The starting design is a nanobody modelled against a DRBM domain-containing protein.

Target sequence: MNPISRLAQIQQAKKEKEPEYLLLSERGMPRRREFIMQVKVCGEVATGTGPNKKVAKRNAAEAMLLQLGYKASTCPQSPTEVITHYNPSLKYITPL

Starting binder: QVQLQESGGGLVQAGGSLRLSCTYSGQDSDMIGIGWFRQAPGKERETVATIYEGENGIQYADAVKGRFTISRDNAKDTVYLEMNSLKPEDTAVYYCASLGVEYHRVRVNNWGQGTQVTVSS

Computed backbone of the complex, before any changes:
């Protein structure tokens, strides 16, 4: 099963919000475009890059699956559990 | 590397409006967007609004939706934050920052110096 479908299936099985995708960037020459997609799940974000939107979306979903596997966690259910990624260097932003 | 400069901060009464400007210069092939952030005394810096180069790439924090508008003027290399219906809890130093991607996360590449916004009741 491709990563996009698998991530959606996991969220459906947990009765959580479906993954949200956002195009962050499209850059490069017309014949060699590079797309960057973001996926958001349970206040977590991951990005993927590819030569078209479909590949970038698939790669973002794959990165999210890996990230969720490392955490072995469920989504916060409370609004007061806003996921804030503390970055001691202020390097990474809190996803919106 | 991109350099950013905020302007437009000041003192305003509750219910009032301000427009912040963020002018950026220099080069960063990794830059994918600009974000506005704020930090109140004793609190952590938080994301307020982001504008990415991708289609429909504007996002807002829940606390400011419907009151704040982020926009971009590419001819002037400037991003704006129009703040309406201001509340005392909006009091903070506001920063703009260039955004990039590292690995699979969005990161700040460069910060501006900040501009104070004070909303009096």
């Amino acid at each position: 099963m491709n990563p996009i479908s698998r991530l959606a299936q996991i969220q459906q099985a947990k009765k959580e919000k479906e993954p949200e995708y956002l195009l962050l960037s499209e850059r490069g020459m017309p014949r060699r475009r590079e797309f960057i997609m973001q996926v958001k799940v349970c206040g977590e974000v991951a990005t993927g890059t590819g030569p078209n939107k479909k590949v970038a979306k698939r790669n973002a979903a794959e990165a999210m699956l890996l990230q969720l596997g490392y955490k072995a966690s469920t989504c916060p259910q409370s609004p007061t559990e806003v996921i804030t990624h503390y970055n001691p260097s202020l390097k990474y932003i809190t996803p919106l | 590397q991109v350099q950013l400069q905020e302007s437009g901060g000041g003192l305003v009464q509750a219910g009032g409006s301000l427009r912040l400007s963020c002018t950026y210069s220099g080069q960063d092939s990794d830059m994918i967007g600009i974000g506005w952030f704020r930090q109140a005394p004793g609190k952590e810096r938080e994301t307020v609004a982001t504008i990415y180069e991708g289609e429909n790439g504007i996002q807002y924090a829940d606390a400011v939706k419907g009151r704040f508008t982020i926009s971009r003027d590419n001819a002037k290399d400037t991003v704006y934050l129009e703040m309406n219906s201001l509340k005392p809890e909006d009091t903070a130093v506001y920063y703009c920052a260039s955004l990039g991607v590292e690995y699979h996360r969005v990161r700040v590449n460069n910060w501006g110096q900040g501009t104070q916004v004070t909303v009096s009741s």

Numbering runs sequentially along each chain. The binder's CDR1 and CDR2 loops lie along the target strand spanning L22 to R27, where binder E53 and G54 form backbone hydrogen bonds with target L24. CDR3 reaches target T47 on another strand, helix residue A63, and loop residues K91 to I93. The framework rests against target Y86, I93 and L96.

All structures and effects here are computed by a prediction model, not measured, and real binding may differ. Each mutant is compared with the parent sequence, the best design so far.

Problem: State how V to N at binder position 101 alters the interaction with the target.

Solution: The predicted interaction is enhanced, and this mutant becomes the parent sequence. In CDR3, V101 only grazes target L24, I36 and T47. N101 settles against I36 and T47 and hydrogen-bonds to the latter, suggesting that an amide suits this partly polar surface.

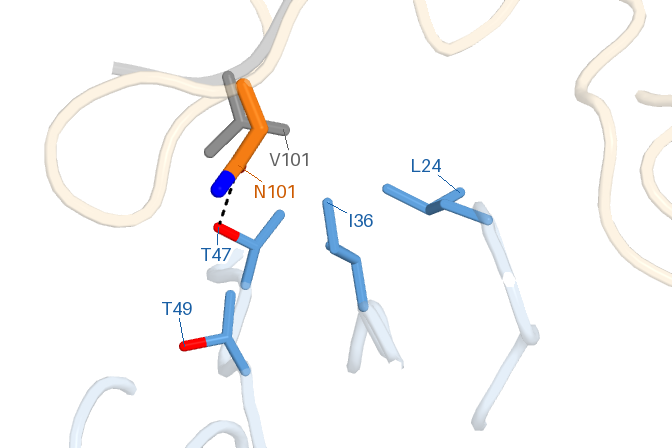
V to N at 101 near target L24, I36 and T47, with the old side chain gray, the new orange and the target blue. Here and below, any dashes link polar atoms that lie close in one sampled model; the text counts only contacts that most of the models share.

Problem: Good or bad for binding: S to E at position 29 with Y to M at 103?

Solution: Neither, by prediction, so the parent sequence stays. CDR1 residue 29 keeps its backbone hydrogen bond to target R27, and CDR3 residue 103 loses only a glancing contact with target Y92.

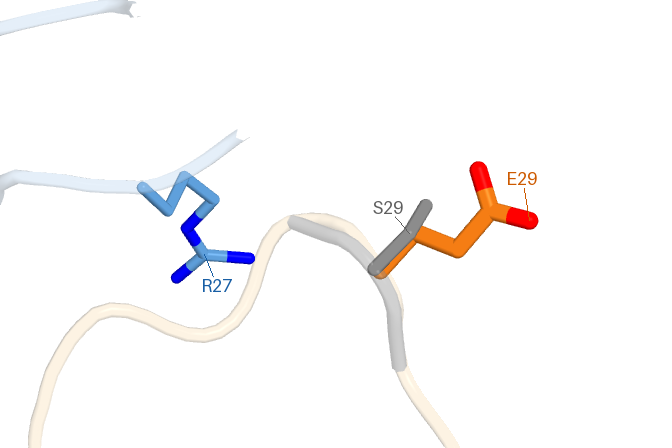
S to E at 29 beside target R27.

Problem: Would you keep or drop M to D at position 31?

Solution: Drop it; predicted binding suffers greatly. M31 in CDR1 just brushes target R27. Aspartate could in principle pair with arginine, yet the mutant cannot be placed reliably, and the contacts do not explain why.

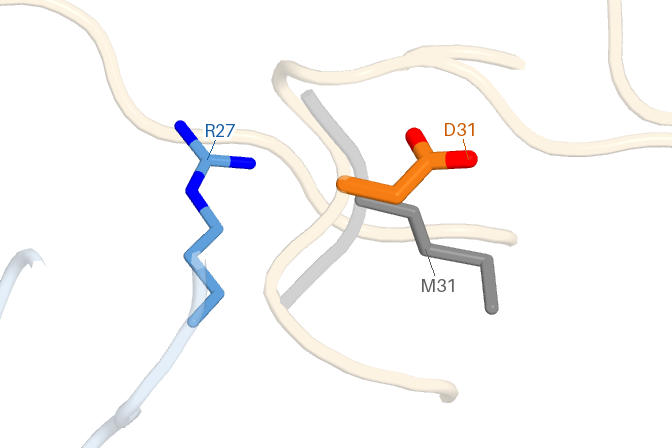
M to D at 31 beside target R27.

Problem: Would S to G at position 29 with V to Y at 106 give a better binder?

Solution: No, a far worse one is expected, with no dependable binding geometry. V106 in CDR3 lies against target I93 and pairs with its backbone. Tyrosine may crowd that spot, or glycine may loosen CDR1 near target R27.

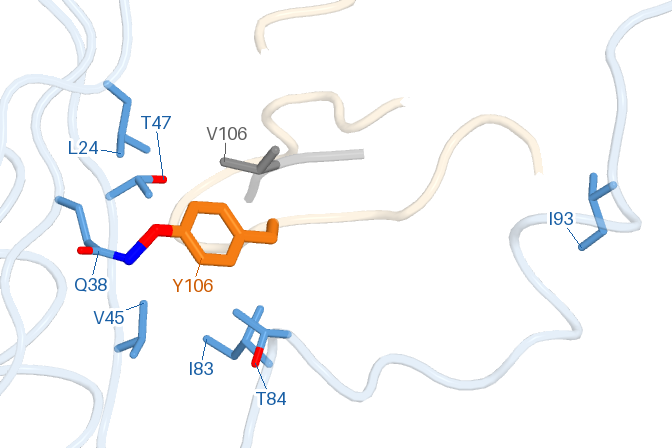
V to Y at 106 near target V45, T47 and I93.

Problem: State how I to L at position 32 with N to R at 101 alters the interaction.

Solution: The modelled interaction is greatly diminished, and its arrangement becomes uncertain. Binder I32 sits against target L24 and S25, while N101 bonds to target T47. Leucine's different branching or arginine's length and charge could spoil either fit.

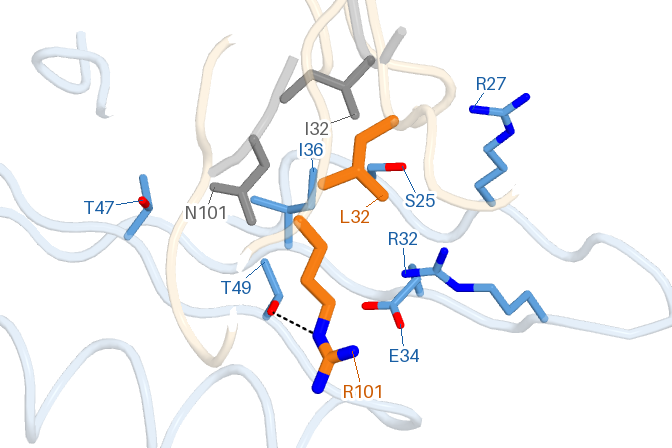
I to L at 32 and N to R at 101 near target S25, I36 and T47.

Problem: Good or bad for binding: R to F at position 105 with V to A at 106?

Solution: Very bad, according to the model, which finds no convincing placement. Binder R105 rests on target Y92 and makes a backbone hydrogen bond to target T47. Phenylalanine removes its charge and flexibility, while alanine offers target I93 less hydrophobic surface; either could matter.

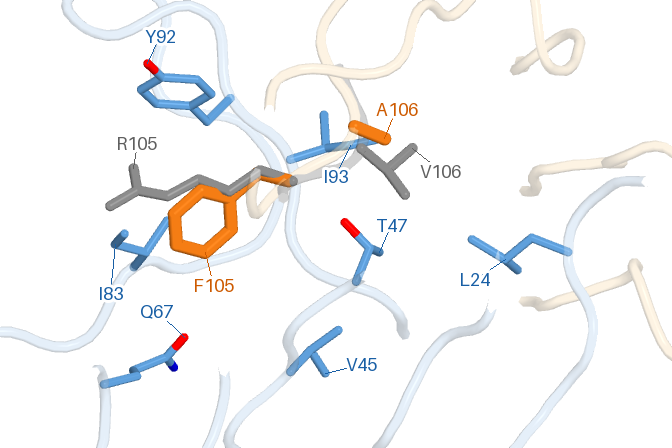
R to F at 105 and V to A at 106 near target T47, Y92 and I93.

Problem: Would you keep or drop R to Y at position 105 alone?

Solution: Drop it; computed binding suffers severely, and the docking is unreliable. A ring might seem a natural partner for target Y92, but both mutants with an aromatic here fare badly, suggesting that arginine's flexible, charged chain fits better.

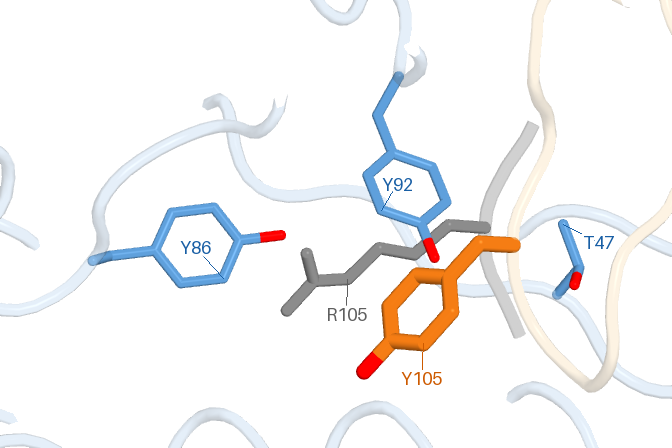
R to Y at 105, overlaid on the parent sequence's pose, near target T47, Y86 and Y92.

Problem: Would E to V at position 53 give a better binder?

Solution: No, a worse one is predicted, with an uncertain pose. E53 in CDR2 pairs with the backbone of target L24 and hydrogen-bonds to target S25. Valine's side chain cannot hydrogen-bond, which may account for the loss.

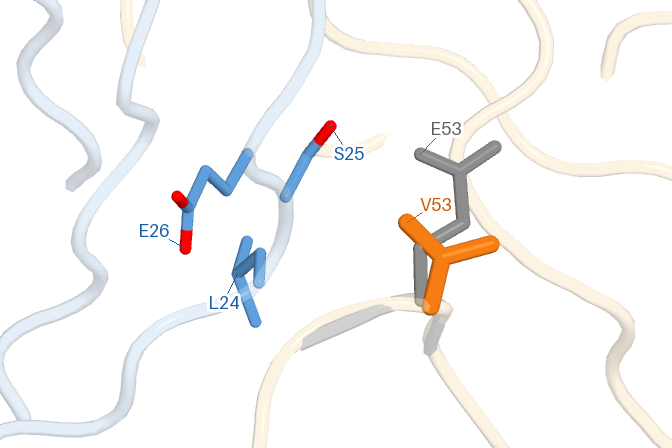
E to V at 53 near target L24, S25 and E26.

Problem: State how G to L at position 54 alters the interaction.

Solution: The predicted interaction is diminished, leaving no clear placement. G54 in CDR2 bonds backbone to backbone with target L24, and so close an approach may leave too little room for leucine.

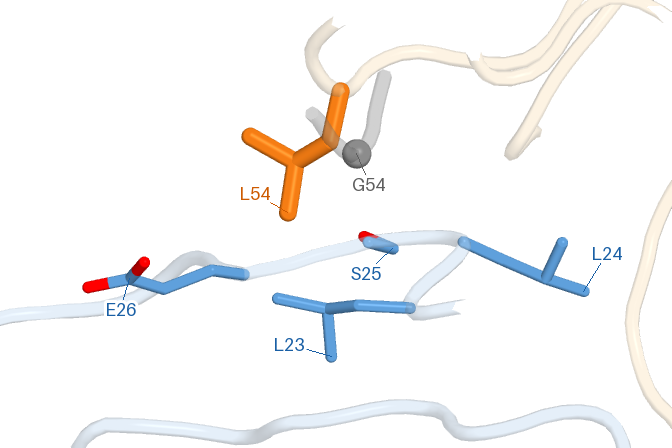
G to L at 54 near target L23, L24 and S25.

Problem: Good or bad for binding: Y to M at position 52?

Solution: Very bad in the prediction, with the complex poorly defined. Y52 in CDR2 leans on target L24. Its broad, rigid ring probably covers that leucine in a way flexible methionine cannot.

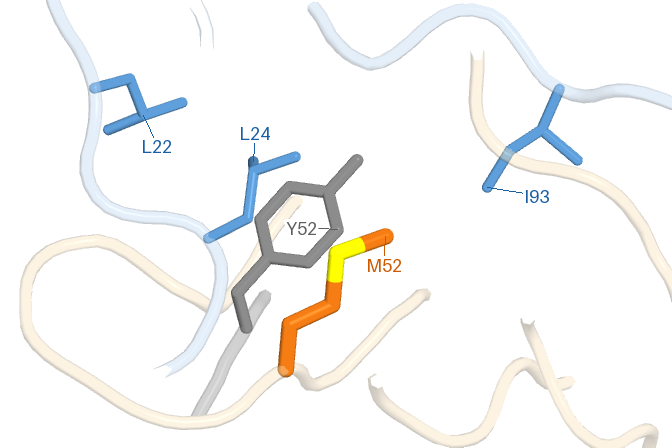
Y to M at 52 near target L22, L24 and I93.

Problem: Would you keep or drop S to D at position 29 with N to V at 101?

Solution: Drop it; expected binding suffers and the pose is doubtful. Restoring valine removes the amide beside target T47, a plausible cause given the earlier comparison at 101. The effect of aspartate near target R27 is not isolated.

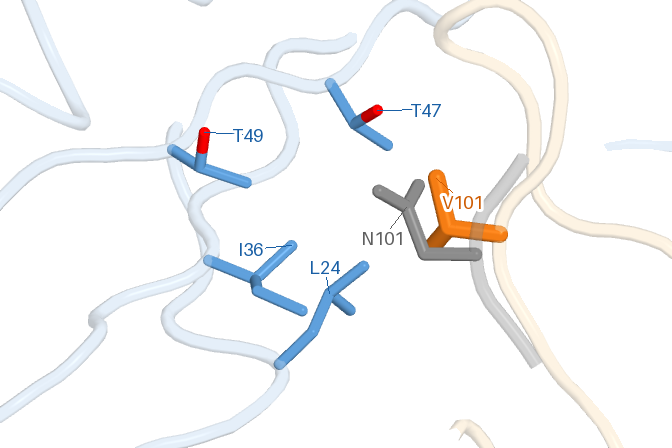
N to V at 101 near target I36 and T47.

Problem: Would G to A at position 54 with E to Y at 102 give a better binder?

Solution: Yes, a far better one is predicted, and it becomes the parent sequence. A54 keeps the backbone bond to target L24 and adds packing against L23 and L24, so a methyl group apparently fits where leucine does not. In CDR3, E102 by now only skims target Y92, whereas Y102 lies against target L90. Both mutations add hydrophobic contact, and neither can be credited alone.

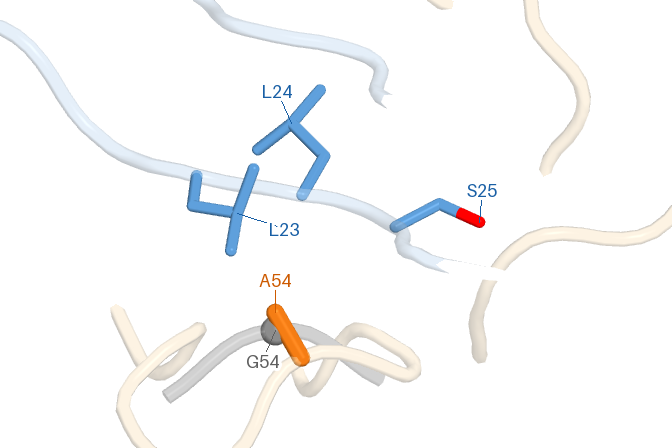
G to A at 54 near target L23, L24 and S25.

Problem: State how E to S at position 53 alters the interaction.

Solution: The modelled interaction is essentially unaltered, so the parent sequence retains E53. Serine gives up packing against target S25 and a salt bridge to R27 but preserves the hydrogen bonds to L24 and S25. Taken with the valine result, this suggests that hydrogen bonding matters more here than charge.

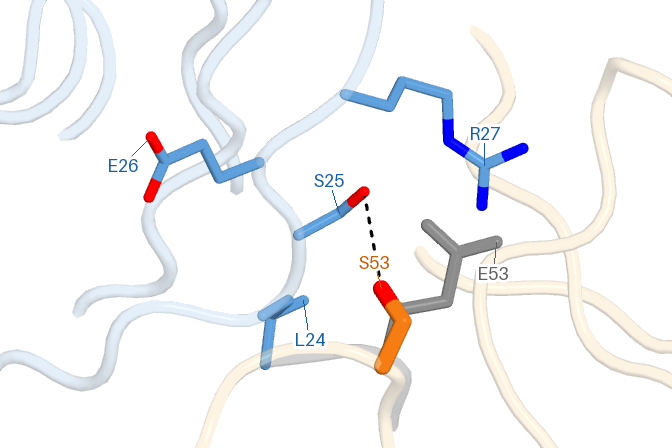
E to S at 53 near target L24, S25 and R27.

Problem: Good or bad for binding: N to A at position 56 with G to F at 57?

Solution: Very bad, by prediction. Both original CDR2 residues lightly touch target L22. A56 loses that contact, while F57 presses against target L22 and L24. Elsewhere, binder Q59 loses its packing with target L22, and Y102 with target L90. The ring may displace other contacts, though losing asparagine could also matter.

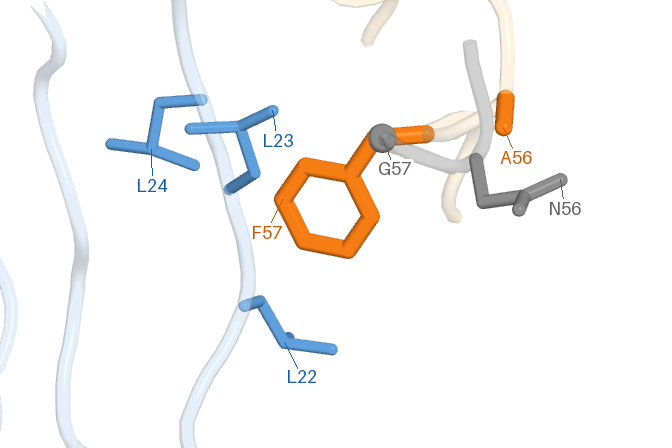
N to A at 56 and G to F at 57 near target L22, L23 and L24.

Problem: Would you keep or drop D to S at position 30 with V to P at 108?

Solution: Keep it as the parent sequence; predicted binding improves. S30 in CDR1 gains a faint contact with target R27, P108 in CDR3 grazes target K91 and I93 just as valine does, and binder I32 now reaches target I36. Proline may stiffen the loop, but these small contact changes do not settle the cause.

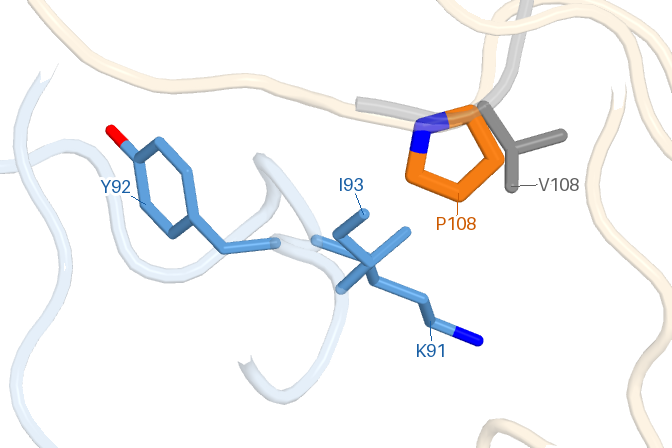
V to P at 108 near target K91, Y92 and I93.

Problem: Would A to S at position 54 with P to D at 108 give a better binder?

Solution: No, a far worse one is expected, without a trustworthy pose. Serine brings a hydroxyl to target L23 and L24, both hydrophobic, while aspartate removes proline's rigidity and puts a charge near target K91 and I93. Either mutation may be responsible.

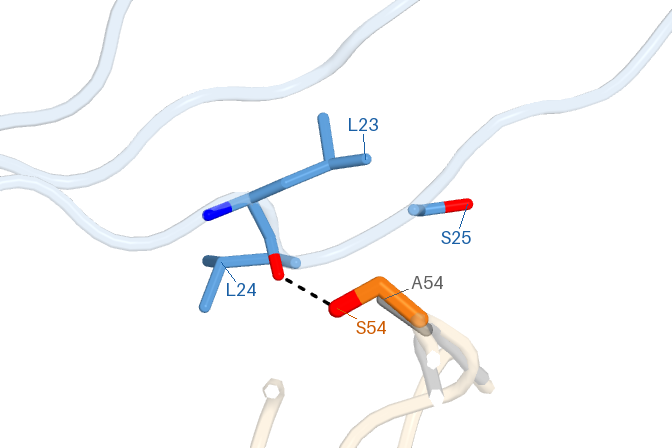
A to S at 54 near target L23, L24 and S25.

The best design overall carries S30, A54, N101, Y102 and P108, and is predicted to bind far better than the start, with a confidently modelled interface.

Final binder: QVQLQESGGGLVQAGGSLRLSCTYSGQDSSMIGIGWFRQAPGKERETVATIYEAENGIQYADAVKGRFTISRDNAKDTVYLEMNSLKPEDTAVYYCASLGNYYHRVRPNNWGQGTQVTVSS

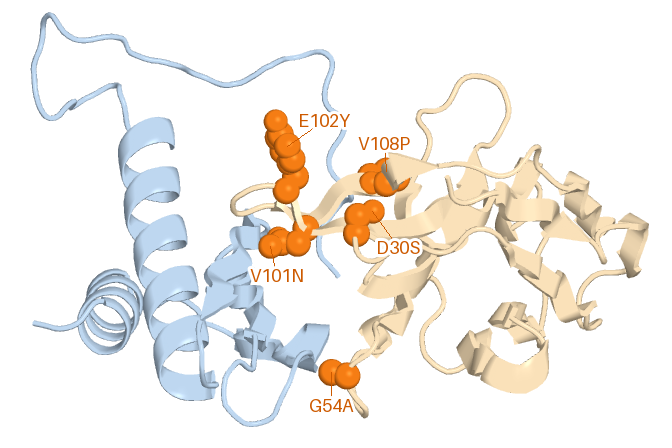
The whole final complex, with the target pale blue, the binder pale orange and side chains that differ from the start as orange spheres.

Along the target's L22 to R27 strand, the predictions favor backbone pairing supported by close packing: binder I32, an aromatic ring at 52, a hydrogen-bonding side chain at 53 and a small nonpolar one at 54. In CDR3, they favor an amide at 101 for target T47, which binder H104 also grips, arginine at 105 against target Y92, and valine at 106 against target I93. Binder S30, Y102 and P108, like A54, are supported only as parts of paired mutations.

The predictions argue against aspartate at 31, methionine at 52, valine at 53, leucine at 54 and aromatics at 105. Less certainly, since they change alongside other residues, G57 and V106 are best left at their present size.